# Tracing side-chain swaps in a minibinder against a Pieridae fatty-acid binding protein

The target, a cytosolic fatty-acid binding domain protein from Pieridae: MDFLGKIYKLDRSENFEEFLASLNLPEDKIAQIKIKTSQTLTKEGDNYVLTTILPDGKKEMKFQSGVEFDEKVSPEVTAKTTFTVSGNKVTQKQTFDDGKTINYVREFTADTLKVTLTSSFWDGTAVRYYVAE

The starting design, a 63-residue minibinder: MYFDLKGMSKAELEEKARQLVDWVYDVFQEAKKGGEEAKTEAVEALEYAQVRLIEIAAEVKEQ

The predicted pose of the binder on its target:
């Protein structure tokens, strides 16, 4: 798996502002999502760590493929989250207390990461494109 | 995307504040080179940093 351990830096997005608008979140929460970040996926045995690199730190999500866990999305919001790893494709499904869902499909290559976002409450599709450093 | 500041020492919180300030400065230096995208990124950096610095201040106050 030649994509593991590589740092992928956000390059551009499609329909992401429309996706953000669909969330109906306060401006301060939107500000936390809008900035350009980097991601890396690492693996140790059956354990994966998806790391988001932020200007002031890192968020690590530790998971096993197909095993649901509680993801703290914000201080106030927790999702039931399952990642599924299949080759170079990593899906993430978040289910919130009101039954709404957000789905992320991450497709890794040696040089790129493509993240496709869909949800149960918005008819559109957003895409975020990352480039390996 | 969210990471929790709780449990961090005052030294760690100070370092994160410094990282935010340095980052915003760097983004604005790029924005001086021009371009609409660079201005958008500078505003987004300020908006992010504003929220995070308020959260850092709140955590320091509780310690």
């Amino acid at each position: 798996m030649d994509f593991l351990g590589k740092i992928y830096k956000l390059d551009r997005s499609e329909n992401f502002e429309e996706f953000l608008a669909s969330l109906n979140l306060p401006e301060d929460k939107i500000a936390q999502i809008k900035i350009k970040t980097s991601q890396t996926l690492t693996k140790e045995g059956d354990n994966y760590v998806l790391t988001t690199i932020l200007p002031d730190g890192k968020k690590e999500m530790k998971f096993q493929s197909g095993v649901e866990f509680d993801e703290k999305v914000s201080p106030e919001v927790t999702a039931k989250t399952t990642f599924t790893v299949s080759g170079n494709k990593v899906t993430q499904k978040q289910t919130f207390d009101d039954g709404k869902t957000i789905n992320y499909v991450r497709e890794f290559t040696a040089d790129t990461l493509k993240v496709t976002l869909t949800s149960s409450f918005w008819d559109g599709t957003a895409v975020r494109y990352y480039v390996a450093e | 995307m969210y990471f929790d500041l709780k449990g961090m020492s005052k030294a760690e919180l100070e370092e994160k504040a410094r990282q935010l300030v340095d980052w915003v400065y760097d983004v604005f230096q790029e924005a001086k080179k021009g371009g609409e995208e660079a201005k958008t990124e500078a505003v987004e950096a300020l908006e992010y940093a504003q929220v995070r610095l308020i959260e850092i201040a709140a955590e320091v106050k509780e310690q």

The target site includes a helical stretch from E27 to K34, loop residues I35 and K36, the P55–D56 loop with its flanking strands, and the segment from K72 to P75. The binder meets it with an N-terminal loop and two helices.

All structures and effects on binding here are computed predictions, not measurements. Each trial makes swaps in the parent, the best binder so far, and is judged against it.

## 1. E14Y and K16R

Swapping in E14Y and K16R on helix 1 is computed to be about neutral, so the parent stays. Position 14 makes no lasting target contact either way. At 16, arginine does what lysine does, lying against target D56 and hydrogen-bonding to its backbone.

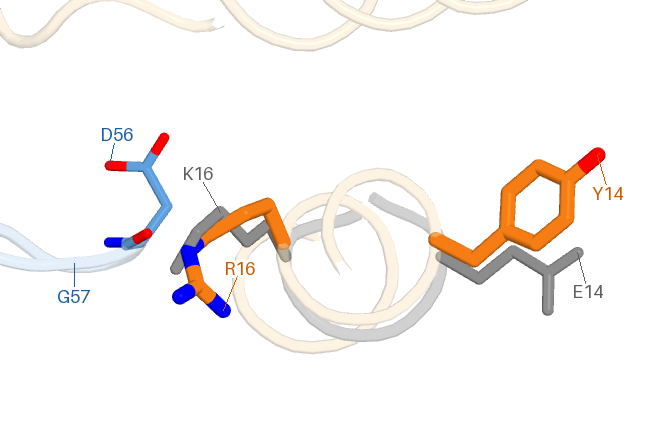
K16R and E14Y with target D56 and G57, showing old side chains in gray, new ones in orange and target residues in blue. Each close-up shows one of several predicted models, with close polar atoms joined by dashes; the text counts only contacts that most of the models share.

## 2. L20P, E47N, Y48L and V51L

Together, L20P, E47N, Y48L and V51L are computed to be strongly unfavorable. In the parent, L20 touches target D56, E47 pairs with target K34, Y48 hydrogen-bonds to target D56, and V51 meets target D28 and Q32. The variant cannot be placed reliably. Proline may disrupt helix 1, but no swap is isolated.

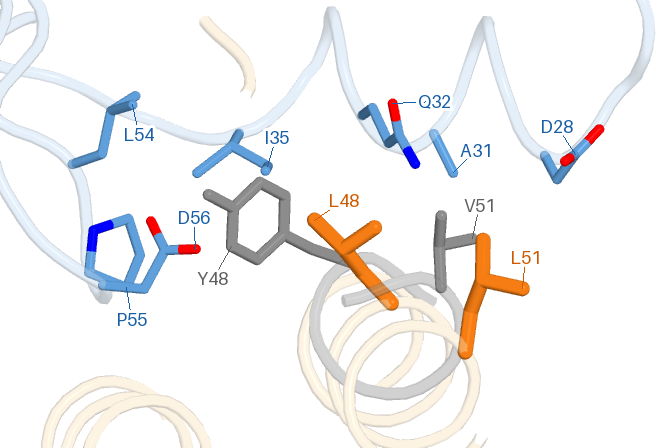
Y48L and V51L with target D28, Q32, I35, P55 and D56.

## 3. E47R and Y48W

The helix 2 pair E47R and Y48W is computed to be unfavorable, and its binding geometry is uncertain. Arginine reverses the charge that pairs with target K34. Tryptophan may fit poorly where the parent's tyrosine nestles among target Q32, I35, P55 and D56.

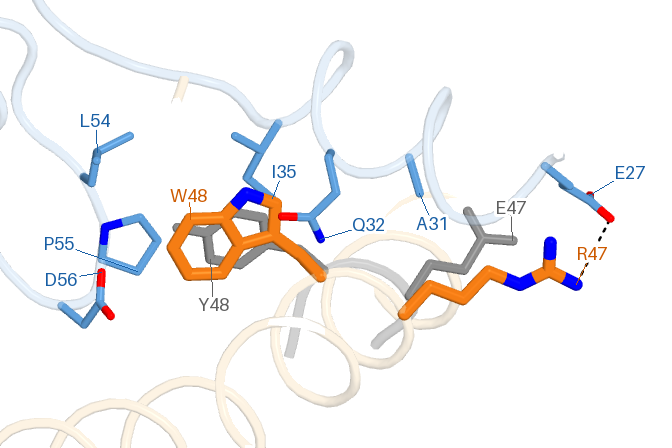
Y48W and E47R with target E27, A31, Q32, I35, P55 and D56.

## 4. L20A and E37R

Combining L20A with E37R is computed to be unfavorable. Alanine shortens the helix 1 side chain that reaches target D56, while arginine replaces the helix 2 glutamate paired with target K36. Without a dependable model of the complex, either could be responsible.

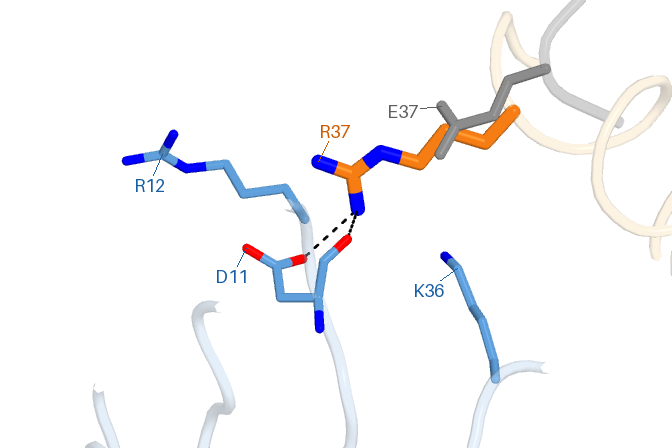
E37R with target D11, R12 and K36.

## 5. W23H

The single swap W23H is computed to be favorable and is carried forward. On helix 1, tryptophan covers target I35 and P55, whereas histidine keeps only P55. Binder E55 gains a hydrogen bond to target Q32, and binder E37 loses its salt bridge to target K36. The smaller ring may let the helices settle differently against the site.

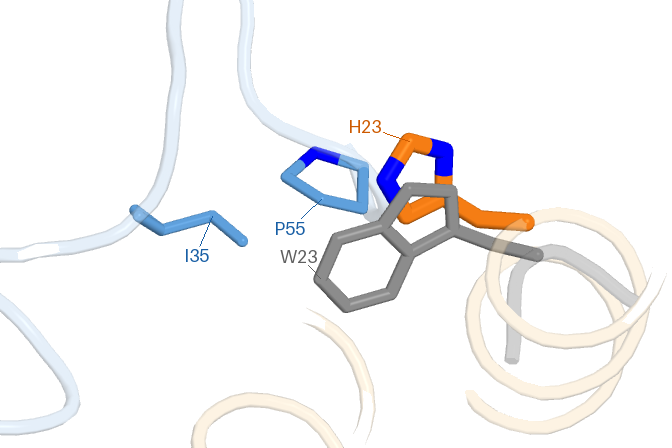
W23H with target I35 and P55.

## 6. K16E and E37K

The charge reversals K16E and E37K are computed to be highly unfavorable, leaving no trustworthy pose. Binder K16 donates a hydrogen bond to the backbone of target D56; glutamate cannot, and may repel that aspartate. Because binder E37 has no stable contact in this parent, K16E is the likelier cause.

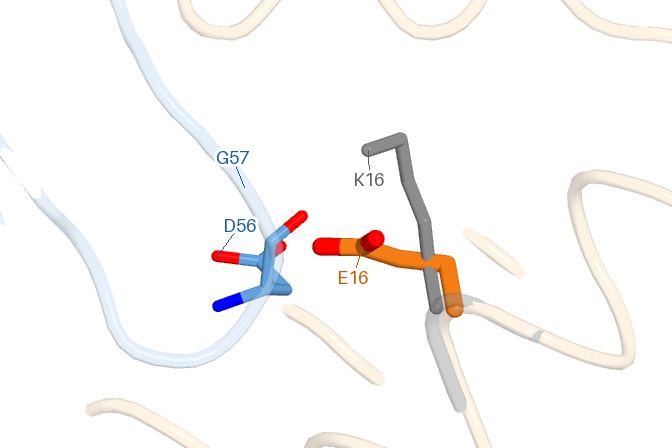
K16E laid onto the parent's pose, with target D56 and G57.

## 7. E47M and V51I

With E47M and V51I, the change is computed to be unfavorable. Methionine reaches target E27 and A31, where glutamate only grazes A31, and isoleucine keeps valine's contacts with target D28 and Q32. Binder M1 gains a backbone hydrogen bond to target Q32, but binder Y2 loses its own to target K59. These mixed changes do not clearly explain the result.

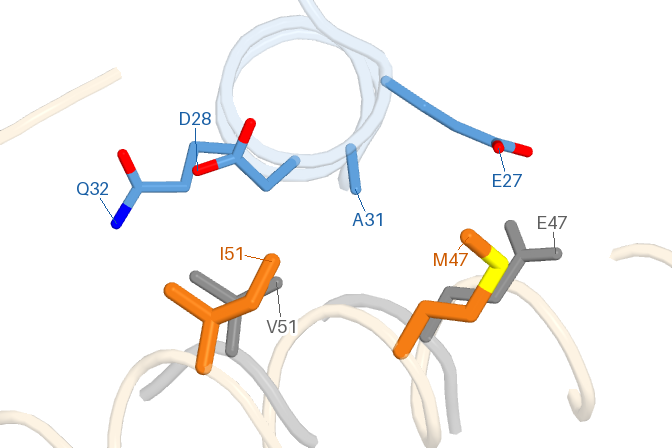
V51I and E47M with target E27, D28, A31 and Q32.

## 8. Y2K, E41P, E44K and V51A

The set Y2K, E41P, E44K and V51A is computed to be very unfavorable, and its placement is unresolved. Lysines replace side chains lying against target K72 and K34, which may cause repulsion. Proline removes the salt bridge to target K36 and could distort helix 2, while alanine offers less surface to target D28 and Q32.

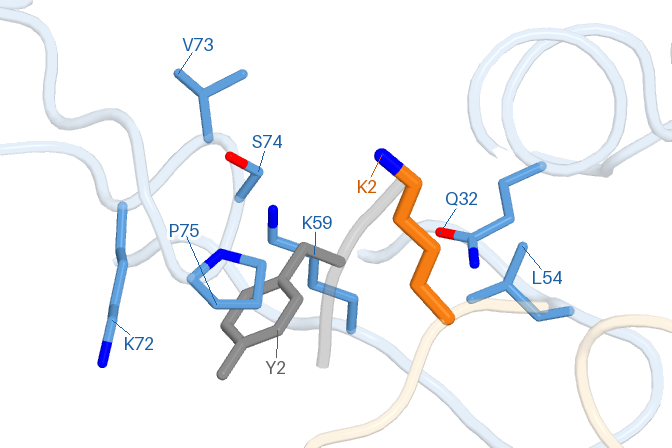
Y2K laid onto the parent's pose, with target K59, K72, S74 and P75.

## 9. Y2N and E47I

Pairing Y2N with E47I is computed to be strongly unfavorable. Asparagine gives up tyrosine's contacts with target K59, K72, S74 and P75, and hydrogen-bonds to the backbone of target K58. Isoleucine settles against target A31 and binder E44 pairs with target K34, but binder E55 loses its bond to target Q32. Losing the ring plausibly shifts the N-terminal loop.

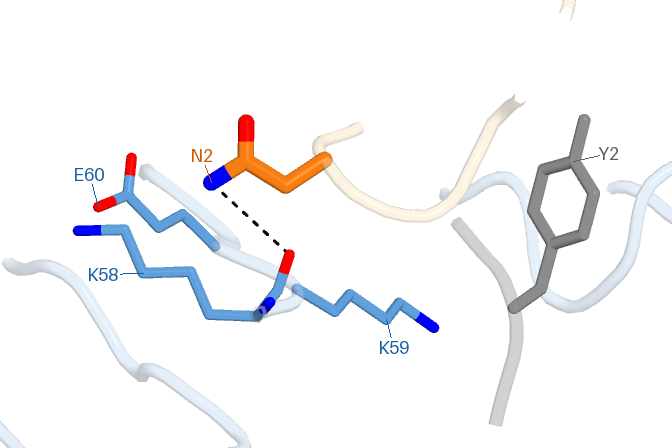
Y2N with target K58, K59 and E60, the old binder laid onto the new pose.

## 10. Y2A, L20A, E41R and R52E

Made together, Y2A, L20A, E41R and R52E are computed to be highly unfavorable. No reliable pose emerges. The alanines trim side chains that meet target P75 and D56, and the reversals turn the parent's salt bridges with target K36 and D56 into potential repulsions.

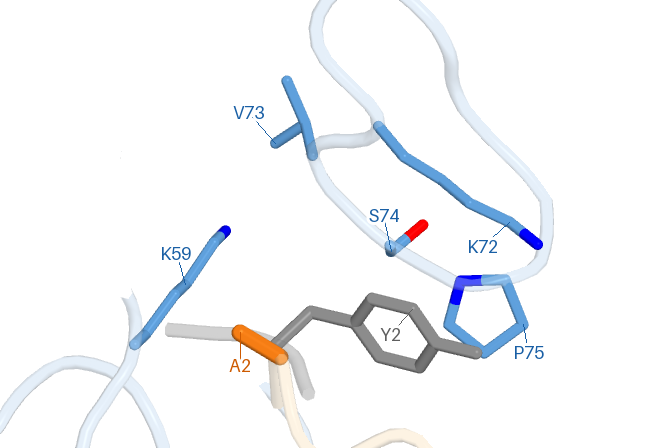
Y2A laid onto the parent's pose, with target K59 and K72 to P75.

## 11. D4K and L20A

The effect of D4K with L20A is computed to be very unfavorable, with no well-defined complex. Binder D4 only brushes target K72, though a lysine there might be repelled. Binder L20 rests against target D56, and its recurring loss in poor variants suggests it matters without proving it.

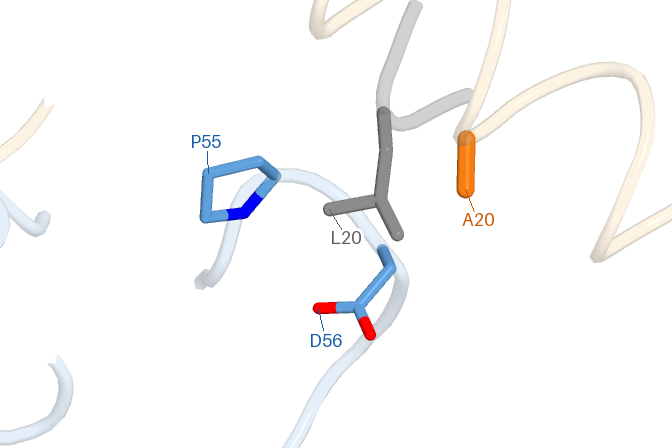
L20A laid onto the parent's pose, with target P55 and D56.

## 12. F3V, K16R, Q19K and V60L

The group F3V, K16R, Q19K and V60L is computed to be favorable, and all four enter the parent. Binder R16 trades lysine's backbone hydrogen bond for a salt bridge with target D56, which binder K19 touches as glutamine did. Valine loosens the loop's contact with target L54, and binder position 60 stays off the interface. Binder M1 and R52 gain hydrogen bonds to target Q32.

More positive charge around target D56 may help. However, K16R is part of a neutral pair in trial 1, so it cannot take the credit alone.

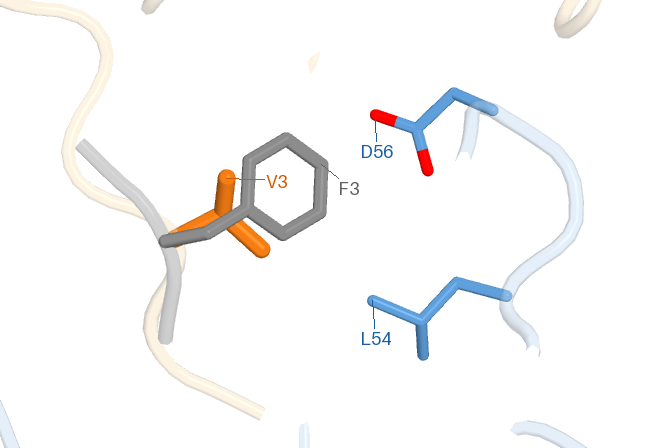
F3V with target L54 and D56.

## 13. E44A and V51D

On helix 2, E44A and V51D are computed to be unfavorable. Alanine loses the contact with target K34. Aspartate only skims target D28 and A31, whereas valine sits against D28 and Q32, so repulsion between the acids is plausible. Binder R52 also loses its salt bridge to target D56, and both new bonds to target Q32 disappear.

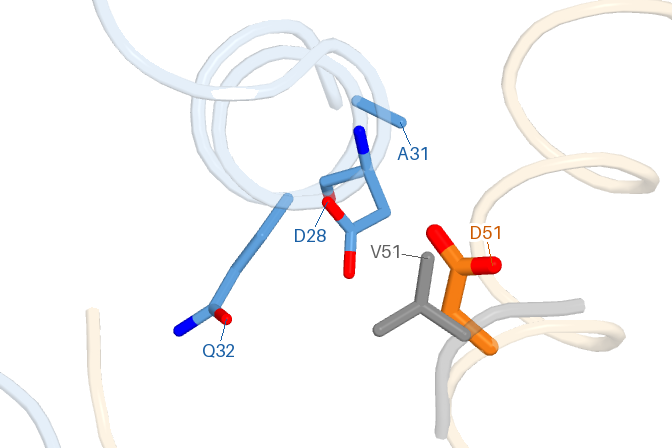
V51D with target D28, A31 and Q32.

## 14. K19I and Y48V

K19I with Y48V is computed to be roughly neutral, and the parent is retained. Isoleucine leaves target D56, while valine gives up tyrosine's contacts with target Q32, I35, P55 and D56 and just reaches target V73. The binder adopts a different pose, so this does not show that Y48 is dispensable in the parent's arrangement.

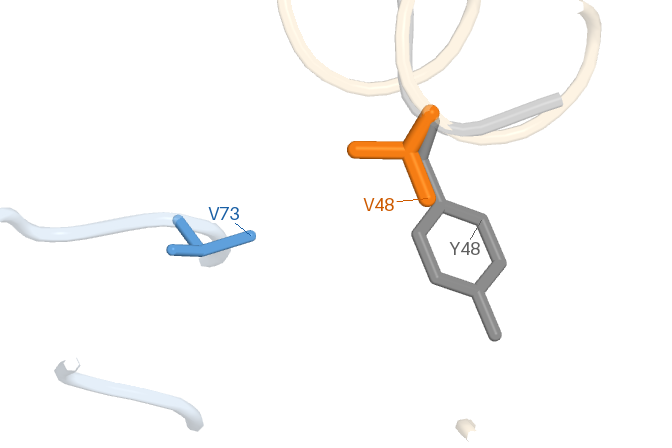
Y48V with target V73, the old binder laid onto the new pose.

## 15. V27S and Q50R

Introducing V27S and Q50R is computed to be favorable, and both are kept. Binder position 27 has no persistent target contact before or after. On helix 2, arginine replaces an unengaged glutamine and forms a salt bridge with target D28. That pairing is the likely benefit, despite binder R52 losing its bond to target Q32.

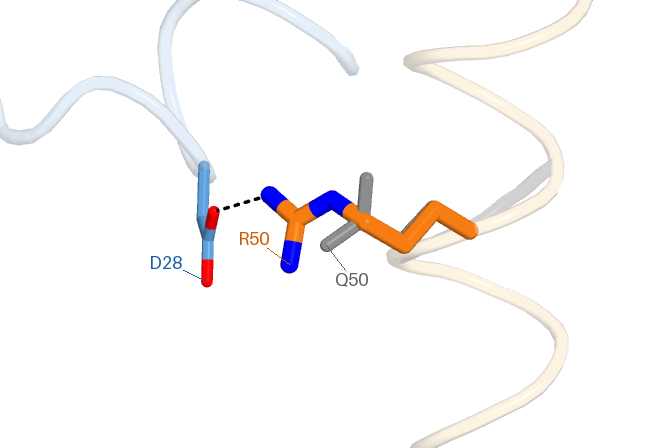
Q50R with target D28.

## 16. Y2F, E41Y, R50A and V51Q

The combination Y2F, E41Y, R50A and V51Q is computed to be strongly unfavorable. Phenylalanine preserves tyrosine's contacts, which points toward helix 2 as the cause. There, E41Y and R50A remove the salt bridges to target K36 and D28, and glutamine at 51 touches target Q32 but no longer D28.

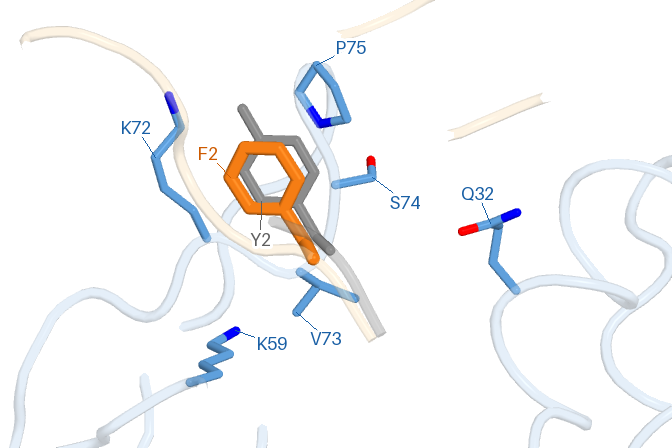
Y2F with target Q32, K59 and K72 to P75.

## 17. Y2R and V51L

Y2R alongside V51L is computed to be highly unfavorable. Leucine maintains contact with target D28 and Q32, but arginine keeps none of tyrosine's contacts. Binder M1 also comes away from target Q32, T52 and L54, suggesting that the loop has lost its anchor.

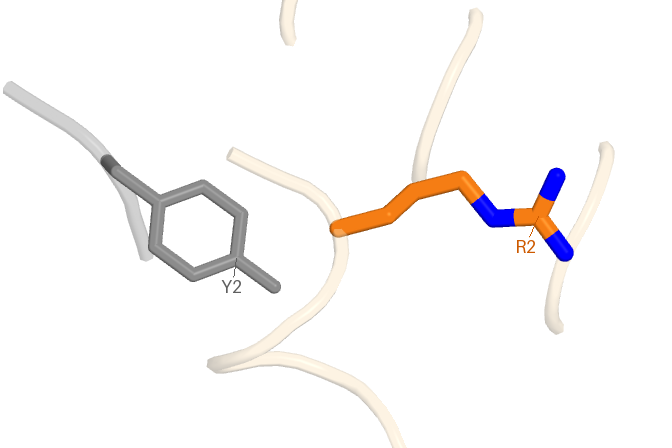
Y2R, the old binder laid onto the new pose, with no target residue near enough to draw.

## 18. Y2L and V3L

The loop swaps Y2L and V3L are computed to be unfavorable. Binder L2 meets target Q32, S74 and P75 but loses target K72, V73 and the backbone bond to K59. Binder L3 fits more closely around target L54 and D56, yet binder M1 loses its bond to target Q32 and binder R16 its salt bridge to target D56. Extra packing at position 3 apparently cannot offset these losses.

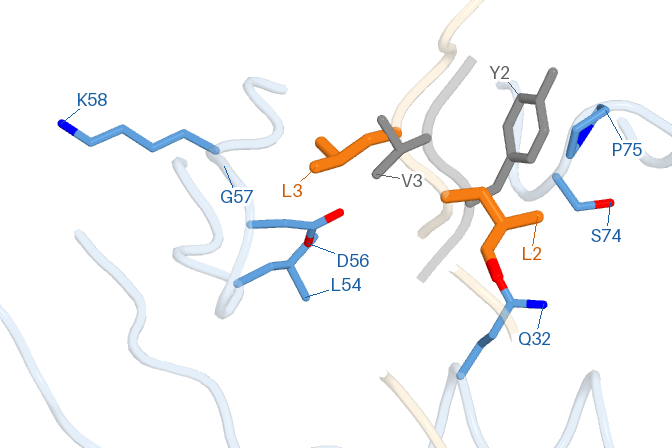
Y2L and V3L with target Q32, L54, D56, S74 and P75.

## 19. Y2Q, R16A, E44F and Y48V

Jointly, Y2Q, R16A, E44F and Y48V are computed to be very unfavorable. They remove the ring lying along target K72 to P75, the glutamate beside target K34, and both a salt bridge and a hydrogen bond to target D56. The variant has no credible pose, and the effects cannot be separated.

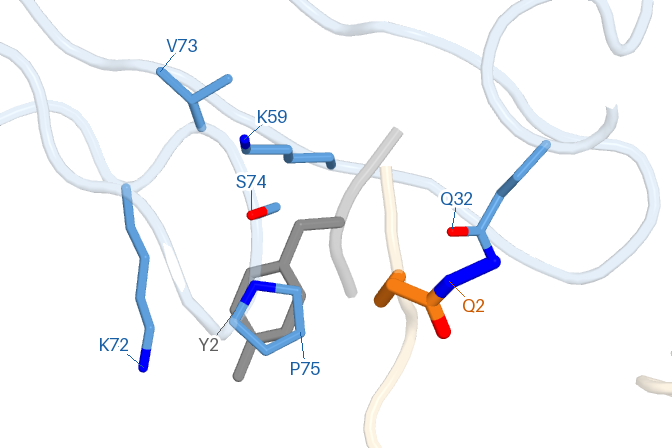
Y2Q with target Q32, K59 and K72 to P75.

## What this target wants from a binder

The best design comes from trial 15 and carries F3V, K16R, Q19K, W23H, V27S, Q50R and V60L. It is computed to be far more favorable than the start, with a confidently predicted interface.

Its sequence: MYVDLKGMSKAELEERARKLVDHVYDSFQEAKKGGEEAKTEAVEALEYARVRLIEIAAELKEQ

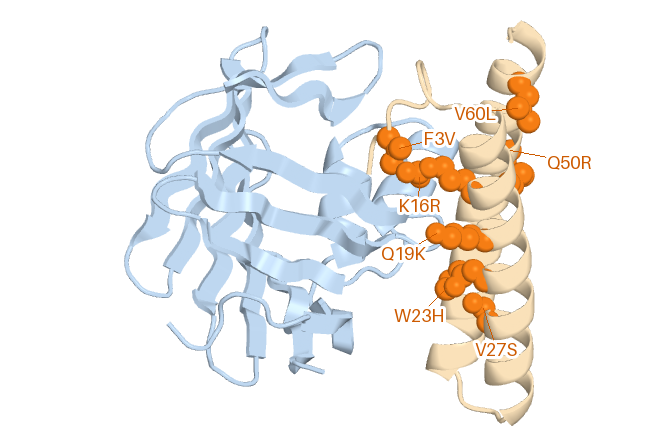
The final complex, with the target pale blue, the binder pale orange and side chains that differ from the start as orange spheres.

The predictions favor surrounding target D56 with basic side chains at binder positions 16, 19 and 52, supported by leucine at 20 and, in this pose, a hydrogen-bonding tyrosine at 48. Beside target P55 they prefer histidine to tryptophan at 23, the only swap tested alone.

In the binder's loop, they favor an aromatic ring at position 2 along target K72 to P75, with M1 resting against target T52, L54 and K59. On helix 2, they favor glutamate at 41 facing target K36, arginine at 50 facing target D28, and a compact valine at 51 against target D28 and Q32.

They argue against helical prolines, acids beside target D28 or D56, reversed salt bridges and nonaromatic residues at position 2, although these lessons all come from combined swaps. Added local contact is not enough for a predicted gain, so check what each swap costs elsewhere in the interface.